# A nanobody against sheep beta-lactoglobulin

An arginine projecting from a strand, beside a helix bearing acidic and nonpolar side chains, marks this site on beta-lactoglobulin-1/B, a whey protein of sheep.

Target sequence: IIVTQTMKGLDIQKVAGTWHSLAMAASDISLLDAQSAPLRVYVEELKPTPEGNLEILLQKWENGECAQKKIIAEKTKIPAVFKIDALNENKVLVLDTDYKKYLLFCMENSAEPEQSLACQCLVRTPEVDNEALEKFDKALKALPMHIRLAFNPTQLEGQCHV

Starting nanobody: QVQLQESGGGLVQPGGSLRLSCAASGFTFSNTDMYWVRQAPEKGLEWVSTIFSFSGTKYYKDSVKGRFTVSRDNAKNTLYLQMNSLKPEDAAQYYCARIDIDGGIDKLNLYRGQGTQVTVSS

Here is the predicted structure of the unmutated complex.
């Protein structure tokens, strides 16, 4: 595991609701460098379950259209760490959140962490939040990132940020 | 229109140094993350370095870490790559690049210039 920052005391129930993918970064350019790239995914909503799992509603460009997808992240003994089986990833890690404005998370595949790492800065409103972006870049500094994308407000309001 | 123009390549002996420049125009350079990529003969494009626009954070391919330094001058709309301790395996056409988020649904959204050749020979 190359992501060592996780949010202490995460209350997953408080992340519920609408989110927008303001920025993305990945450890391999090919993960994000095209609209149809494997981890070019746009979060719409986080839905914690009563059991403490997390449903992630997102959009992804596939087969010439913007498709809706749902990923189930299963809780683990560590509150900020979830297990998934999607997008060729097996872990979701919540790095930091204030619940009200921003949330930073990463996905990785434990078998190939340096070739599968993708992280996002989520925001509650479709606006550029420079403080959130600063926290995101600071969190990424120790990670082997090769590409980052950031979106403007018009893009954040469109399907698949178009 | 977006334009990127690389310069500063040339012939150098192993262990030598070169400084590449990339002049940018037609977009807001200060808000754009920038990339260096390279291509050796009969090989695909290889990522070399990234510099974030907002934070200025720099990333390097492992084989060049410690030898290459990426930098930018937002007032001059210019990206730089300082290459020290050059090795024969560094010989390639070097390109500066940006990701075209709005460009299309096909692969390879990298916008790059014409490139500048770096040759390392004994």
């Amino acid at each position: 595991i190359i992501v060592t920052q996780t949010m202490k005391g995460l209350d997953i129930q408080k992340v519920a609701g609408t989110w927008h993918s303001l920025a993305m970064a990945a450890s391999d350019i090919s993960l994000l460098d095209a609209q149809s790239a494997p981890l070019r995914v746009y979060v719409e909503e986080l839905k914690p379950t009563p059991e403490g799992n997390l449903e992630i509603l997102l959009q992804k460009w596939e087969n010439g259209e913007c498709a809706q997808k749902k990923i189930i992240a299963e809780k683990t003994k560590i509150p900020a760490v979830f297990k998934i089986d999607a997008l060729n990833e097996n872990k979701v890690l919540v790095l930091d959140t204030d619940y009200k404005k921003y949330l930073l998370f990463c996905m990785e595949n434990s078998a190939e962490p340096e070739q599968s790492l993708a992280c996002q800065c989520l925001v509650r409103t479709p606006e550029v939040d420079n403080e959130a972006l600063e926290k995101f870049d600071k969190a990424l500094k120790a990670l082997p990132m090769h590409i980052r994308l950031a979106f403007n407000p018009t893009q954040l309001e469109g399907q698949c940020h178009v | 229109q977006v334009q990127l123009q690389e310069s500063g390549g040339g012939l150098v002996q192993p262990g030598g140094s070169l400084r590449l420049s990339c002049a940018a125009s037609g977009f807001t350079f200060s808000n754009t993350d920038m990339y260096w990529v390279r291509q050796a003969p009969e090989k695909g494009l290889e990522w070399v370095s990234t510099i974030f626009s907002f934070s200025g954070t720099k990333y390097y391919k492992d084989s060049v870490k410690g030898r290459f330094t990426v930098s930018r001058d937002n007032a001059k709309n210019t990206l730089y790559l300082q290459m020290n301790s050059l090795k024969p395996e560094d010989a390639a056409q070097y390109y500066c690049a940006r990701i075209d988020i709005d460009g299309g649904i096909d692969k390879l959204n990298l916008y790059r210039g014409q490139g500048t050749q770096v040759t390392v020979s004994s």

Nothing was measured here: all structures and outcomes were computed predictions. Each candidate was compared with the incumbent, the best design up to that point. Residues are numbered sequentially along each chain rather than by an antibody scheme, and all edits were made in the binder.

## The helix face and the CDR3 rim

The first candidate carried F54L in CDR2, where the phenylalanine lay against target helix residues N130, L133 and E134. The edit had essentially no predicted effect on binding. Leucine kept only L133, suggesting that the ring's broader coverage was dispensable.

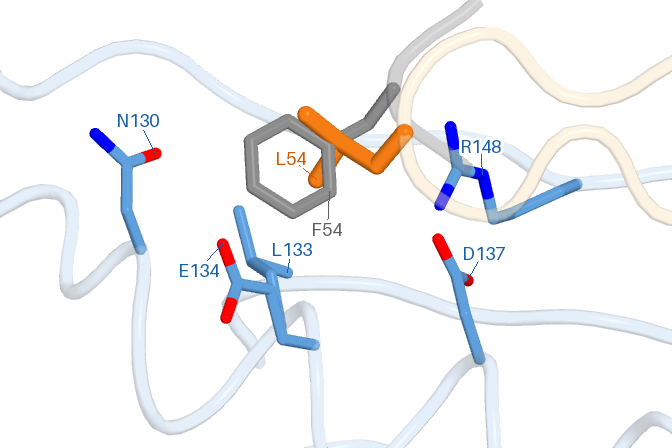
F54L beside target N130, L133 and E134, with the old side chain gray, the new one orange and target residues blue. Here and below, any dashes link polar atoms that lie close in one sampled model; the text goes by what most predictions agree on, which may be fewer bonds.

N109V replaced a CDR3 asparagine that grazed target D33 and R40. In modelled binding, the candidate was on par with the incumbent. Valine found no lasting contact, so this position probably contributed little.

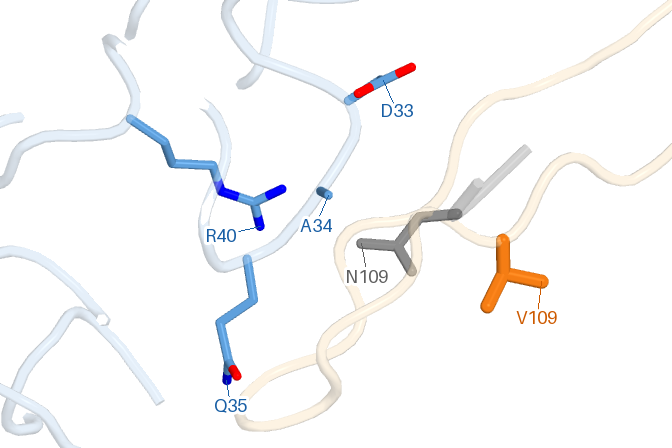
N109V near target D33, Q35 and R40.

The next candidate combined T50H, F54S and D106E. Binder T50 had hydrogen-bonded to the backbone of target H146, F54 had covered the helix, and D106 had brushed target A34 and Q35. The predicted interaction was far weaker than the incumbent's. No reliable pose emerged; crowding by histidine or lost helix packing could have been responsible, but the edits could not be separated.

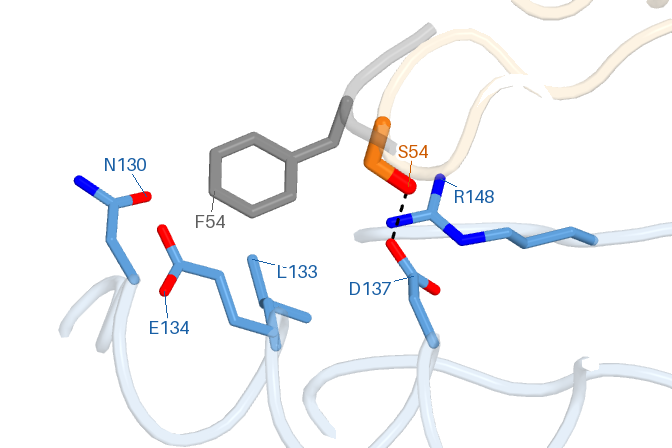
F54S beside target N130, L133 and E134.

I101Y enlarged a CDR3 residue that rested on target L149 and F151. It probably destabilized the modelled complex. Tyrosine kept L149, traded F151 for A150 and bonded to the A150 backbone, while binder S53 and S55 lost hydrogen bonds to target R148 and D137. The ring may have shifted the whole binder.

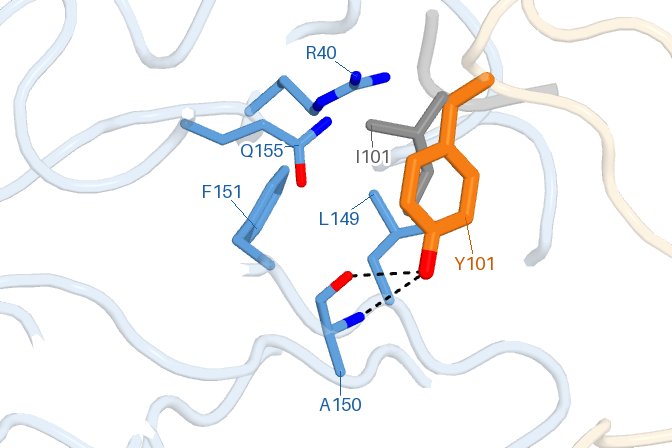
I101Y against target L149, A150 and F151.

## CDR2 between the helix and the arginine

S53D, F54L and I105T came together. Binder S53 had hydrogen-bonded to target R148, F54 had met the helix, and I105 in CDR3 had leaned on target Q35 and W61. With these edits, the binder was expected to underperform the incumbent. It could not be placed with confidence, leaving the cause unclear, although F54L alone had been neutral.

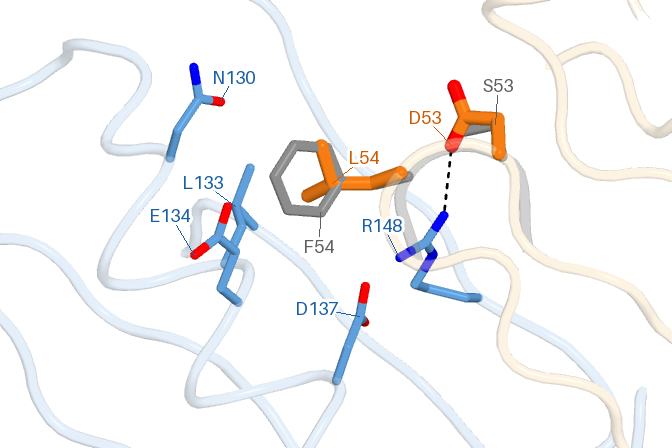
F54L and S53D near target L133, D137 and R148.

Another candidate joined F52W, S55T and I105T. Binder F52 had touched target L140 and R148, S55 had hydrogen-bonded to target D137, and I105 had met target Q35 and W61. Much tighter binding was computed, and all three edits were carried forward. Tryptophan retained the old contacts and added target A25, D137 and M145; T55 preserved the D137 bond, and T105 only skimmed Q35. The larger ring plausibly filled the space between helix and strand better, though no candidate isolated its contribution.

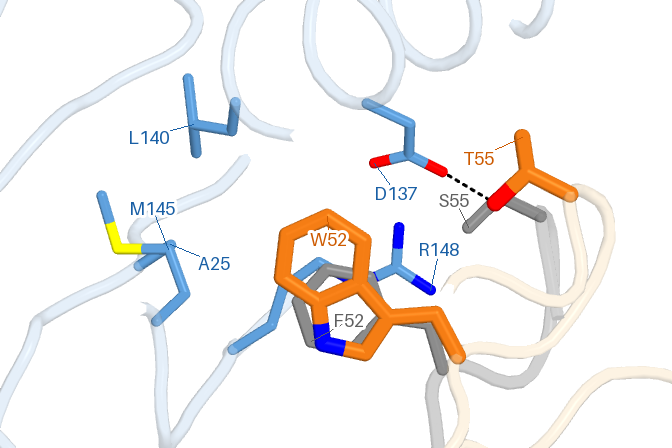
F52W and S55T among target A25, D137, L140, M145 and R148.

## The strand and its neighbors

F54R, I101H and T105W were tried together. Binder F54 now touched target N130 and E134, I101 lay on target L149 and F151 with its backbone bonded to Q155, and T105 grazed target Q35. The predicted effect was strongly unfavorable. R54 formed salt bridges with target E134 and D137, H101 bonded to the target A150 backbone, and the W105 backbone bonded to Q35. However, binder W52 lost target A25, and S53 and T55 lost their hydrogen bonds. The new polar contacts apparently came at the expense of the existing fit.

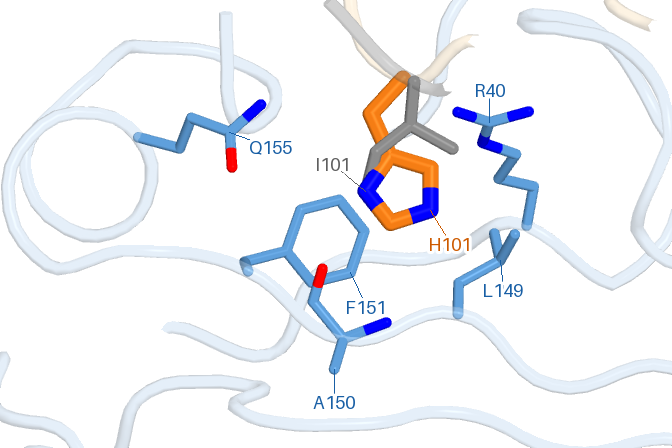
I101H beside target L149, A150 and F151.

D33Q removed the charge from the binder's CDR1 aspartate, which formed a salt bridge with target R148. For predicted binding, the candidate was far inferior to the incumbent. No dependable pose was found. Glutamine can hydrogen-bond but cannot balance arginine's charge, so the ion pair was likely an anchor.

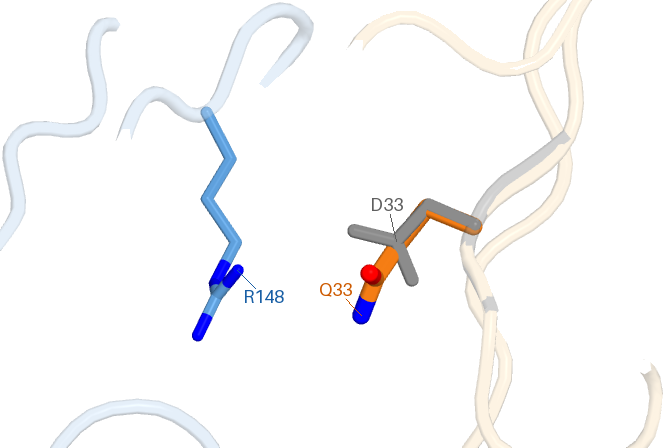
Binder D33Q and target R148, with the old binder laid onto the new pose.

I101T put a smaller, more polar residue where isoleucine met target L149, F151 and Q155. The modelled interaction was slightly weaker than the incumbent's. Threonine kept the same partners, so the contacts did not explain the loss; it may simply have offered less nonpolar surface.

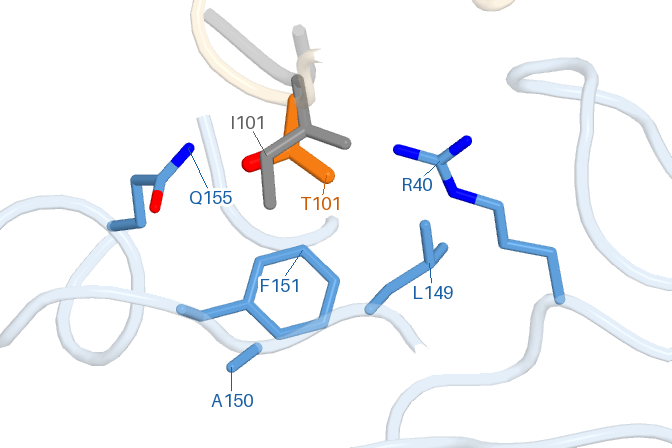
I101T against target L149, F151 and Q155.

## Along the helix to its end

F54L was tried again, now alongside W52, T55 and T105, with the phenylalanine touching target N130 and E134. It slightly stabilized the predicted complex and was kept. Leucine sat against target L133 and E134. Because the same edit had earlier been neutral, its small benefit probably depended on the altered surroundings.

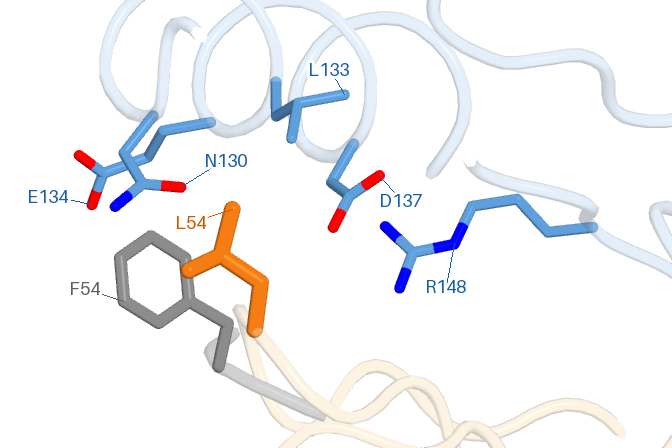
F54L among target N130, L133 and E134.

T57I changed a CDR2 threonine that only just reached target K141. With it, the binder was expected to track the incumbent closely, and the edit was not retained. Isoleucine contacted target D137 and K141, but binder Y35 lost its bond to the target R148 backbone, perhaps cancelling the gain.

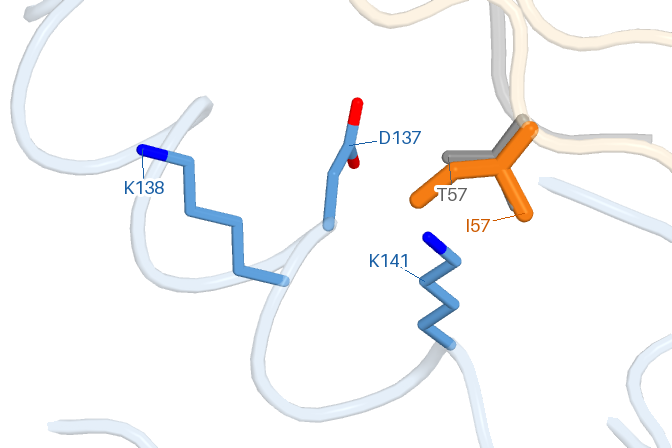
T57I near target D137, K138 and K141.

Y59I replaced a CDR2 tyrosine that hydrogen-bonded to the backbone of target L140 and lay against M145. Much weaker binding was computed, with no trustworthy pose. Isoleucine has neither the ring's reach nor its hydroxyl, and presumably could not fill the same role.

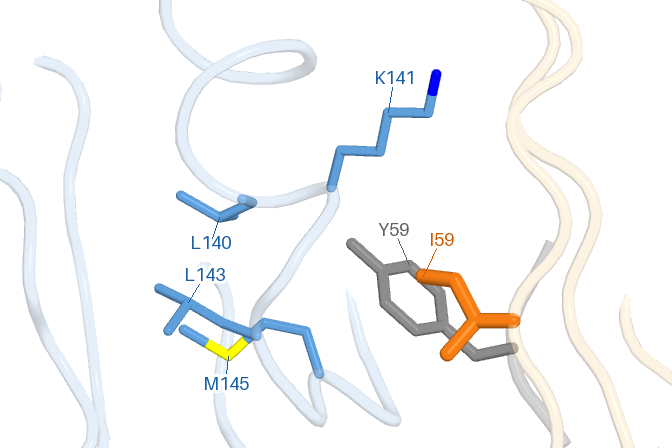
Y59I beside target L140, K141 and M145.

## The flanking target loops

D106G removed a CDR3 side chain that lightly touched target Q35. The predicted effect was slightly favorable, and this candidate became the incumbent. The glycine backbone hydrogen-bonded to target R40, while binder L108 gained a backbone bond with target D33 and contact with L149. Added flexibility may have let the loop settle closer.

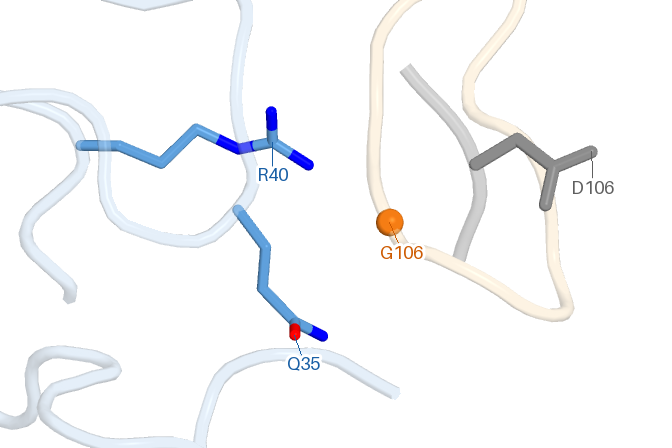
D106G near target Q35 and R40, with the old binder laid onto the new pose.

K58T altered a CDR2 lysine with no persistent target contact. In predicted binding, the candidate was level with the incumbent, which stayed. Threonine likewise made no steady contact, consistent with a position outside the interface.

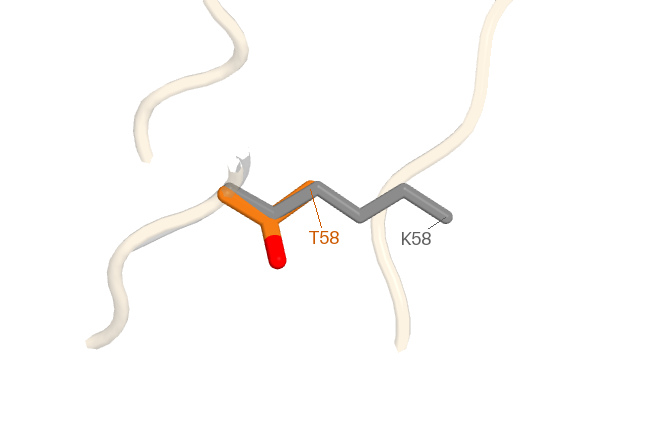
K58T, with no target residue close enough to draw.

L54I, T55G and G106S were combined. Binder L54 had touched target L133, T55 had met target E134 and bonded to D137, and the G106 backbone had bonded to target R40. The modelled interaction was far weaker than the incumbent's. I54 shifted to E134 and D137, G55 lost contact, and S106 added hydrogen bonds to target Y42 and the backbones of C160 and H161. Binder W52 also lost target A25. A loosened hold on the helix may have outweighed the new bonds, though no single edit could be blamed.

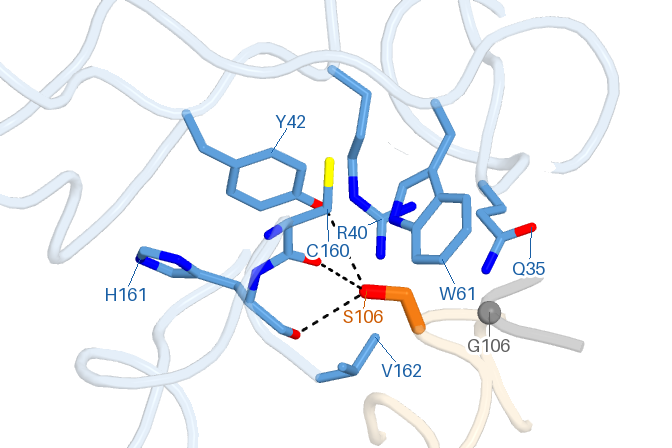
G106S among target Q35, R40, Y42, C160 and H161.

Y59Q put an amide in place of the tyrosine that engaged target L140 and M145. It greatly destabilized the predicted complex. Glutamine bonded to the backbones of target L140 and K141, but both it and binder W52 were out of contact with M145. Taken with Y59I, this suggested that neither hydrogen bonding nor nonpolar character alone could replace tyrosine.

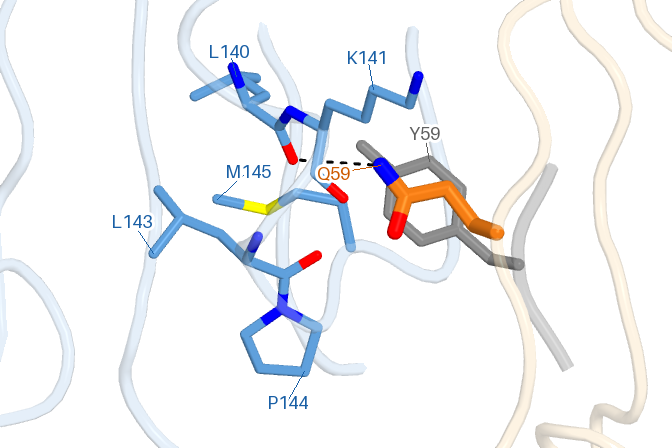
Y59Q beside target L140, K141 and M145.

## The whole interface

The best design carried F52W, F54L, S55T, I105T and D106G. It was predicted to bind far better than the starting nanobody, with a confidently modelled interface.

Final sequence: QVQLQESGGGLVQPGGSLRLSCAASGFTFSNTDMYWVRQAPEKGLEWVSTIWSLTGTKYYKDSVKGRFTVSRDNAKNTLYLQMNSLKPEDAAQYYCARIDIDGGTGKLNLYRGQGTQVTVSS

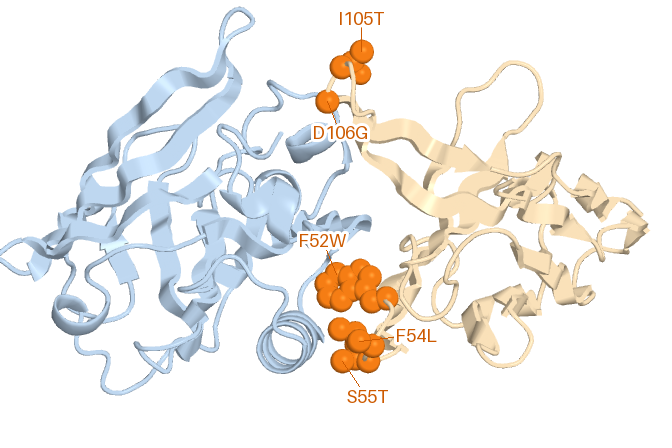
The final complex, with the target pale blue, the binder pale orange and side chains that differ from the start as orange spheres.

The predictions favored a binder that surrounded target R148 and the nonpolar patch at L140 and M145. That meant an aspartate at binder position 33, a tyrosine at 59 and probably a tryptophan at 52, with binder Y35 and T50 bonding to the target strand's backbone. Along the helix, they slightly preferred leucine at binder position 54, next to a small hydroxyl residue at 55 that reached target D137. In CDR3, they favored isoleucine at 101 and, modestly, glycine at 106.

Binder positions 57, 58 and 109 tolerated the edits tried. The predictions argued against neutralizing binder D33, replacing Y59, or putting a ring at 101, and against gaining polar contacts at the rim while loosening CDR2's fit to the helix.